# Side-chain chemistry at a nanobody interface with a DUF600 protein

A site built from strands, loops and helices asks a binder to satisfy exposed backbone groups while covering hydrophobic side chains and accommodating charged ones. Here a nanobody (VHH) faced that problem on a DUF600 domain-containing protein from Pseudomonadota. All structures and binding outcomes were computed, with no affinity measurements behind them.

Target sequence: MEQLQQTIAQGVHDELPDTGWIHATYSFQAITRFFSETGHYLRSDGKTVSFVVEDEVSDAFRELRPKMAAIHENGHAWYTATLTLSPDGNFRFDFIYDELPAFEIIPSPDKWADEFRTYPRPELQDRIPAQPKD

Starting nanobody: DVQLVESGGGLVQPGGSLRLSCAASGFTIYDFIMGWFRQAPGKEREFIGAINVIRLLKWYAYSEKGRFTISRDNSKNTLYLQMNSLRPEDTAVYYCAATLNENLSDNRFDYWGQGTLVTVSS

Predicted complex (target, then binder):
């Protein structure tokens, strides 16, 4: 558990310049068969730069989710993991368990069905984003 | 004119790997959401994943083991799909697609390639 978080934090840090930045965030949104990810860091000059991590780091996020669900009191899996990183090497993970992810590319209904079969959340099923109809 | 041309398909044994390429012309992939789809015989077209280069967002729809990876080379204006641990059920025509539209379903990309056939058989 802690090794995966350290691997993720190191992998995100590796995408950043050595100096000249003040704040970084990395967002990983997931359901069982569908995920999206992006990162941003704020430069000292006020500009924001987007980035993504290497595949091995994305795999660590995907491994972290079921492992955290396995020890969760109710067996719940998080939908959003947000890493915050500062230049002093401090980092923090925040996990959202009670809000479905707002994907820009909308997952098909079978992916939502697989998610709720794997991690039942009847109280969230009426919040599934509407599918565009032809 | 906008064109997408897939290549790298072929016959491969179960457990094998393939890398598909999508060469884009008439536009710069940097400005687009680029994605991969597949269509198996008798099935609807299935979204595999996409990347938004400007915002550096990635989306994947794939099997539980993370066997497929999308990447790009902006200098060659080319999108890639790395497929590992292939199974017979991965047999399909694989399509590259492009769009500028951010609010879409997984089958609403604007530009499509002709497809490249991948056959996984023992």
């Amino acid at each position: 558990m802690e090794q995966l978080q350290q691997t993720i934090a190191q992998g995100v840090h590796d995408e950043l310049p050595d100096t000249g930045w003040i704040h970084a965030t990395y967002s990983f949104q997931a359901i069982t068969r569908f995920f999206s990810e992006t990162g941003h860091y704020l430069r000292s000059d006020g500009k924001t730069v987007s980035f993504v991590v290497e595949d091995e780091v994305s795999d660590a996020f995907r491994e972290l989710r079921p492992k955290m669900a396995a020890i969760h009191e109710n067996g719940h899996a998080w939908y959003t993991a947000t890493l915050t990183l500062s230049p002093d090497g401090n980092f923090r993970f925040d996990f959202i368990y009670d809000e479905l992810p707002a994907f820009e590319i909308i997952p098909s209904p079978d992916k939502w069905a697989d998610e709720f079969r794997t991690y039942p959340r009847p109280e969230l099923q009426d919040r599934i984003p509407a599918q565009p109809k032809d | 004119d906008v064109q997408l041309v897939e290549s790298g398909g072929g016959l491969v044994q179960p457990g094998g790997s393939l890398r598909l390429s999508c060469a884009a012309s008439g536009f710069t992939i940097y400005d687009f959401i680029m994605g991969w789809f597949r269509q198996a015989p008798g099935k609807e077209r299935e979204f595999i994943g996409a990347i938004n280069v400007i915002r550096l967002l990635k989306w994947y729809a794939y099997s539980e083991k993370g066997r497929f990876t999308i990447s790009r080379d902006n200098s060659k204006n080319t999108l890639y799909l790395q497929m590992n641990s292939l199974r017979p059920e991965d047999t399909a025509v694989y399509y590259c697609a492009a769009t500028l539209n951010e609010n879409l379903s997984d089958n609403r990309f604007d530009y499509w390639g002709q497809g490249t056939l991948v056959t996984v058989s023992s």

Numbering runs sequentially along each chain rather than by an antibody scheme, and residues are the binder's unless assigned to the target. The starting design, which served as the first running best, met the target mainly through CDR2 and the adjoining framework.

## 1. L104->V

The CDR3 mutation L104->V was predicted to boost binding greatly. Leucine had only grazed target E104, I105 and I106, whereas valine packed against target I105 and formed a backbone hydrogen bond with target I106. Neighbouring N103 also paired with the backbone of target E104. The shorter, β-branched side chain probably favoured an extended loop lying alongside the target. The mutation was carried forward.

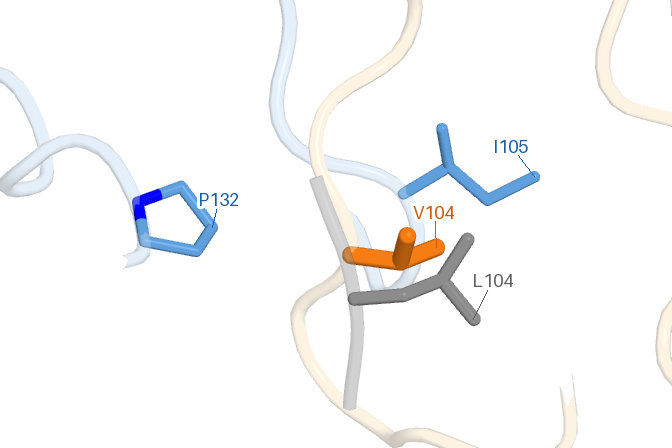
L104->V, with the old side chain in gray, the new one in orange, and target I105 and P132 in blue. Here and below, any dashes link polar atoms that lie close in one sampled model; the text follows the consensus of the predictions, so the two can differ.

## 2. Y30->S/N103->I

Y30->S/N103->I gave a large predicted gain, and both mutations were kept. Position 30 in CDR1 made no lasting contact with either residue. In CDR3, isoleucine lost asparagine's backbone hydrogen bond but extended the packing from target I106 to target E104 and P132. Broader nonpolar contact may have helped, although this round did not separate the two mutations.

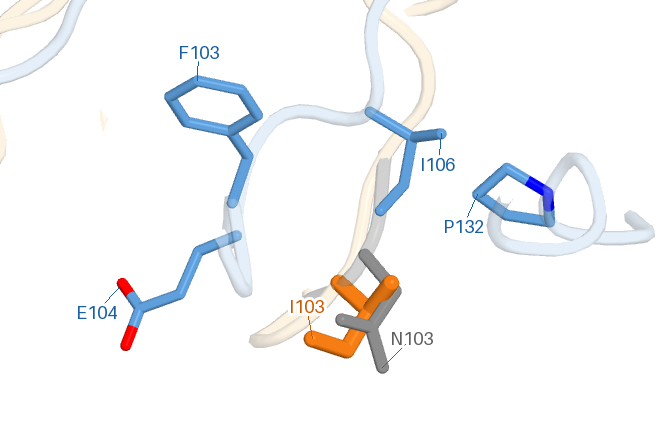
N103->I beside target F103, E104, I106 and P132.

## 3. W59->H/E102->H

W59->H/E102->H was expected to hurt binding and was set aside. The CDR2 tryptophan had rested against target F34, S36, E104 and I105. Histidine added hydrogen bonds to target S36 and E104 but no longer covered target F34, while CDR3 position 102 stayed marginal. The new polar contacts may not have repaid the lost aromatic surface, though either mutation could have contributed.

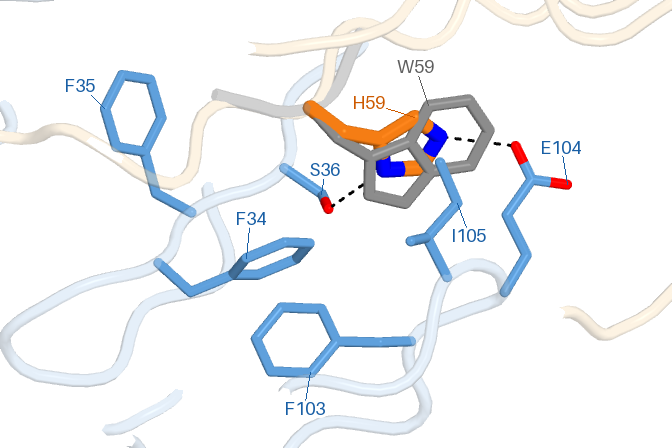
W59->H among target F34, S36, E104 and I105.

## 4. D106->M

D106->M in CDR3 was predicted to diminish binding sharply and was dropped. Aspartate had paired with the backbone of target I106, hydrogen-bonded to that of target S108 and formed a salt bridge with target K111. The variant could not be placed reliably on the target, plausibly because methionine lacks the carboxylate suited to this polar spot.

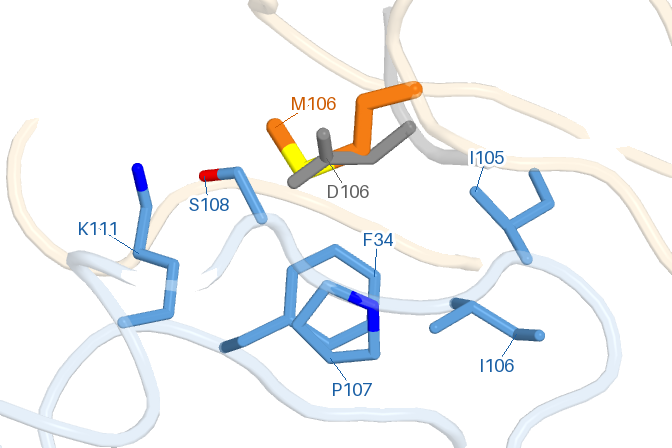
D106->M near target I106, P107, S108 and K111.

## 5. W59->I/V104->L

W59->I/V104->L brought a large predicted loss, so the running best stood. No dependable model of the complex emerged. The pair removed the broad CDR2 ring spanning target F34 and I105 and restored the CDR3 leucine disfavoured in round 1, leaving the share due to isoleucine unknown.

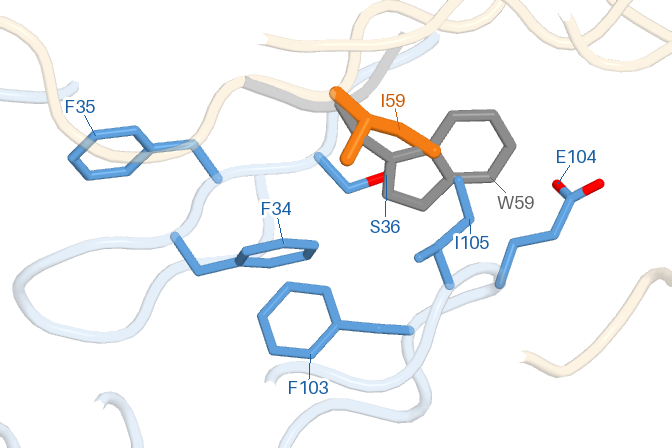
W59->I with target F34, S36, E104 and I105.

## 6. K58->L

The CDR2 variant K58->L was expected to be a much weaker binder and was not kept. Leucine preserved the backbone pairing with target E37 and added contacts with target S36 and V52, while I103 lost its packing on target E104. These contacts did not readily explain the result. A positive charge may suit the neighbourhood of target E37 and D55, the latter being lysine's salt-bridge partner in the starting design.

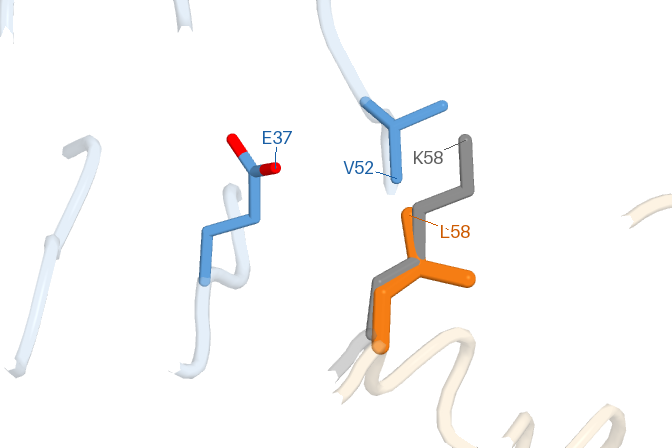
K58->L beside target E37 and V52.

## 7. L56->F

L56->F in CDR2 was expected to hurt binding considerably and was discarded. Leucine had lain against target S50, F51 and V52, but phenylalanine reached only the first two, and I103 again slipped from target E104. The rigid ring probably fitted this patch less well than a branched aliphatic chain.

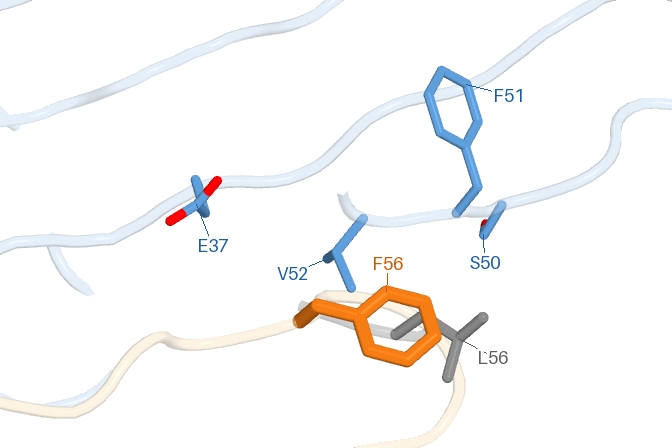
L56->F near target E37, S50, F51 and V52.

## 8. L57->T

L57->T in CDR2 produced a predicted gain and joined the running best. Packing against target T38 gave way to a hydrogen bond with it, and W59 gained one to target S36. A small hydroxyl-bearing residue appeared to suit this polar stretch of strand. I103 lost its packing on target E104 here too, making that change an unlikely explanation for the previous two outcomes.

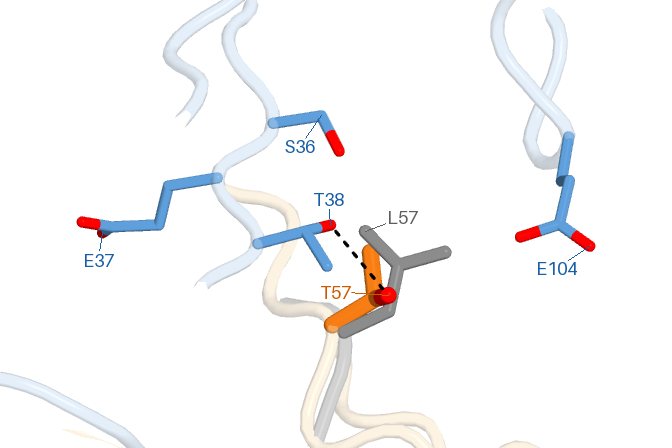
L57->T alongside target S36, E37, T38 and E104.

## 9. S30->R

S30->R left predicted binding about the same, and serine was retained. Neither residue engaged the target steadily, suggesting that this CDR1 position lay outside the interface. Framework A61 lost its contact with target F34 at no evident cost.

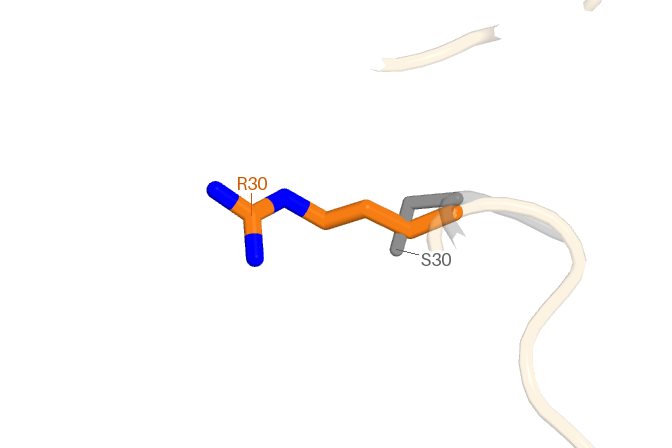
S30->R, with no target residue near enough to be drawn.

## 10. L56->A

L56->A was predicted to diminish binding and was not adopted. Alanine still touched target S50 and F51 and gained a backbone hydrogen bond to target T38, but it lost target V52, and T57 lost its own bond to target T38. Together with round 7, this suggested that leucine had the size and shape to span the patch.

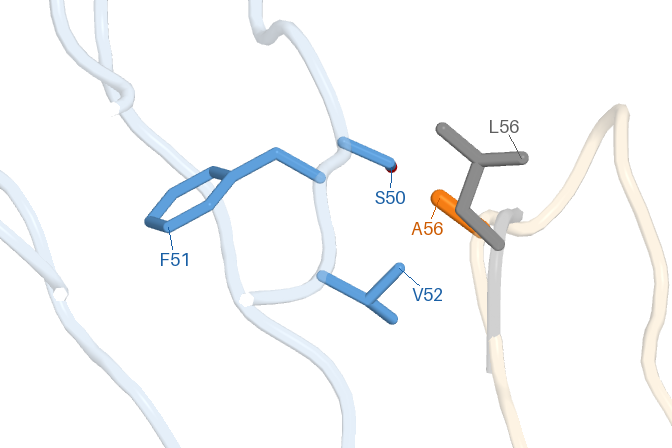
L56->A against target S50, F51 and V52.

## 11. R108->E

The CDR3 charge reversal R108->E was expected to make little difference, and the running best stayed. Arginine had formed a salt bridge with target D134, whereas glutamate found no stable partner. That bridge, made to the last residue of the target chain, may have been too exposed or mobile to matter much.

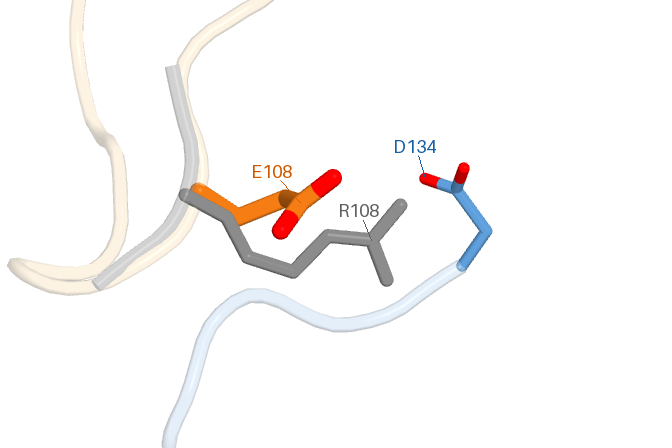
R108->E with target D134.

## 12. R108->K

R108->K was predicted to be roughly neutral and was not carried forward. Lysine preserved the positive charge but only brushed target D134, again suggesting that arginine's salt bridge was dispensable.

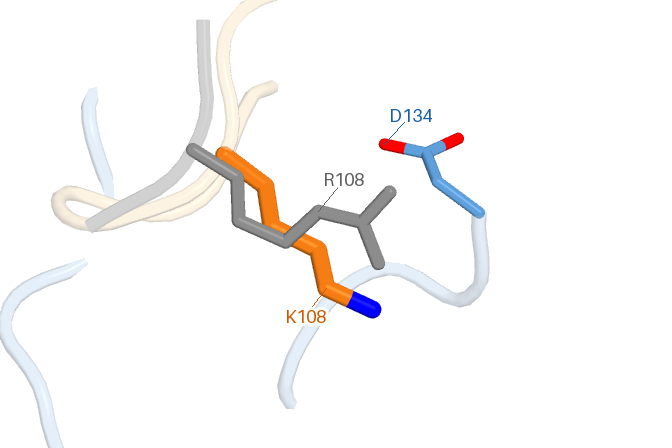
R108->K near target D134.

## 13. T57->Y

With T57->Y, the nanobody was expected to be a far weaker binder, so threonine stayed. Tyrosine gave up the hydrogen bond to target T38 and merely skimmed target S36 and E37. R55 also lost its backbone hydrogen bond to target S50, and L56 its packing on target F51, as though the bulky ring had displaced this part of CDR2.

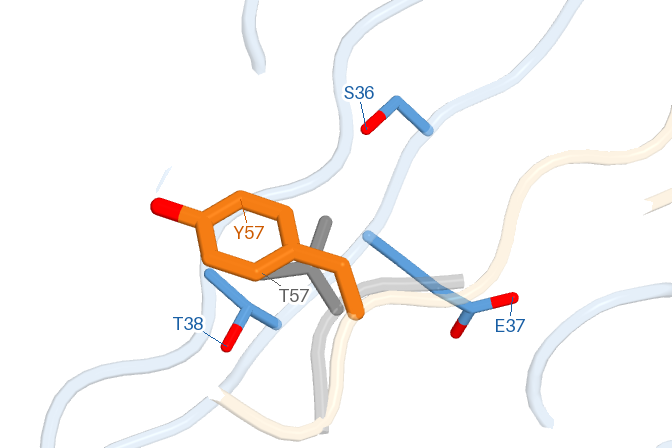
T57->Y beside target S36, E37 and T38.

## 14. V104->L/F109->V

The CDR3 pair V104->L/F109->V caused a large predicted loss and was rejected. Both original residues had packed on target I105, and V104 had paired with the backbone of target E104 and I106. The variant yielded no trustworthy bound arrangement. Round 1 made leucine a likely contributor, but the effect of shrinking F109 was not isolated.

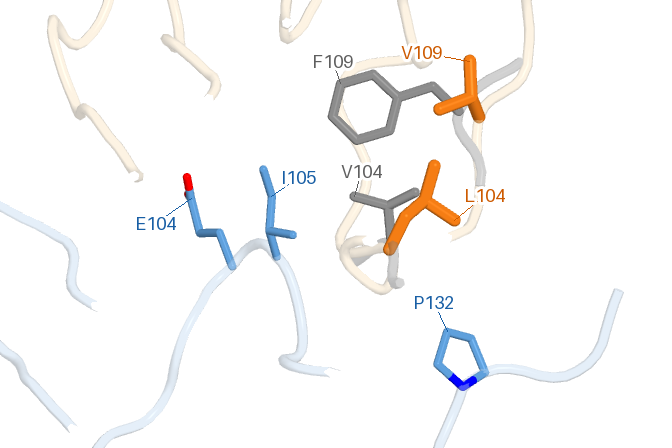
V104->L/F109->V around target E104, I105 and P132.

## 15. D106->T

D106->T was expected to hurt binding, and aspartate was retained. Threonine made only glancing contact with target I105 and I106, losing the hydrogen bonds and the salt bridge to target K111, while F109 came away from target I105. As in round 4, a neutral side chain seemed unable to replace the carboxylate.

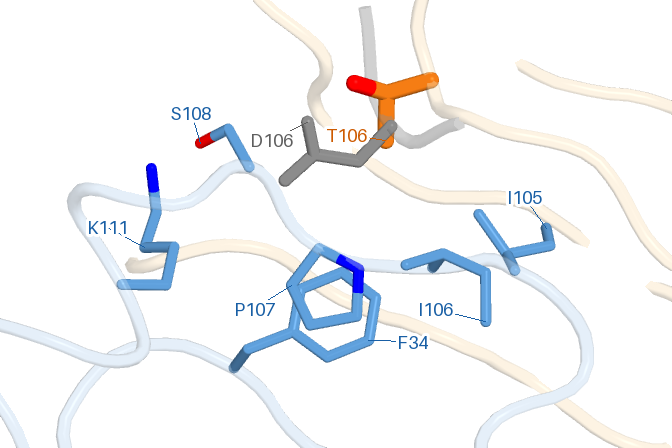
D106->T among target I105, I106, S108 and K111.

## 16. T57->P

T57->P was predicted to diminish binding severely and was dropped. The hydrogen bond to target T38 disappeared, as did the contacts of R55 and L56 with target S50 and the hydrogen bond from W59 to target S36. Proline, which has a constrained backbone and no hydrogen-bond donor, probably distorted this segment.

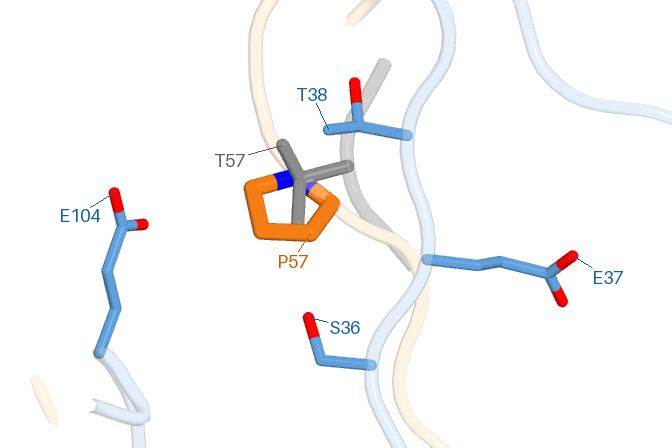
T57->P near target S36, E37, T38 and E104.

## 17. R55->L/E102->S

R55->L/E102->S gave no appreciable predicted change, and neither mutation was kept. In CDR2, leucine lost the salt bridge with target E104 but preserved the backbone hydrogen bond to target S50. Position 102 remained peripheral. Arginine's charge appeared unnecessary in this pairing, although removing the acidic E102 could have offset its loss.

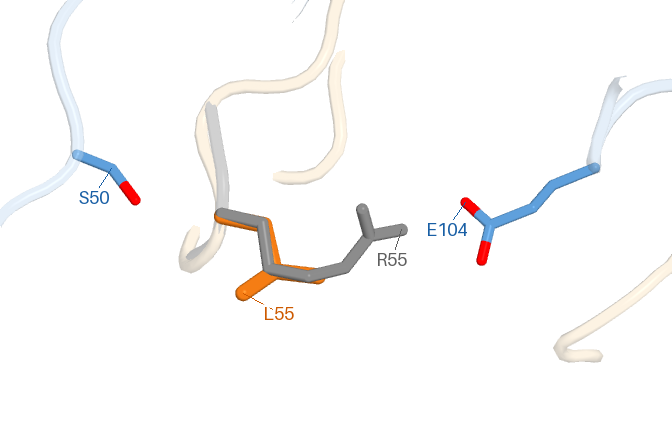
R55->L with target S50 and E104.

## 18. I103->K/R108->N

I103->K/R108->N in CDR3 was expected neither to help nor to hurt noticeably, and the running best stood. Packing on target I106 faded to a light touch, and the salt bridge to target D134 was lost. This tolerance cautioned against attributing round 2 simply to isoleucine's hydrophobicity.

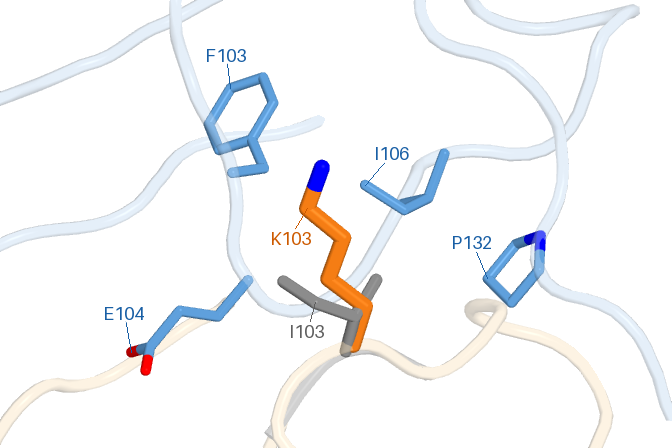
I103->K beside target F103, E104, I106 and P132.

## The overall best and what the target wants

The overall best, from round 8, carried Y30->S/L57->T/N103->I/L104->V. Its interface was modelled confidently, and it was expected to be a much stronger binder than the start.

Final nanobody: DVQLVESGGGLVQPGGSLRLSCAASGFTISDFIMGWFRQAPGKEREFIGAINVIRLTKWYAYSEKGRFTISRDNSKNTLYLQMNSLRPEDTAVYYCAATLNEIVSDNRFDYWGQGTLVTVSS

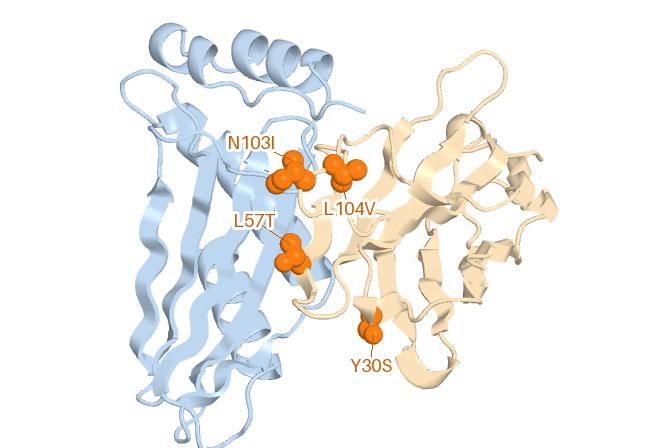
The whole final complex, with the target in pale blue, the binder in pale orange and side chains differing from the start as orange spheres.

The predictions favoured a binder that paired its backbone with two target segments. Along target R33 to T38 and the adjacent S50 to V52 patch, CDR2 and the framework carried the interface. The preferred side chains were a medium aliphatic leucine at 56, a small hydrogen-bonding threonine at 57, a positive lysine at 58 and, judging only from paired mutations, a broad tryptophan at 59. Along target E104 to K111, CDR3 fared best with a compact valine at 104 and an acidic aspartate at 106.

Binder positions 30 and 108 tolerated change, as did 55, 102 and 103 in the neutral pairs of rounds 17 and 18. The predictions argued against phenylalanine or alanine at 56, a bulky ring or proline at 57, leucine at 58 or 104, and removal of the carboxylate at 106.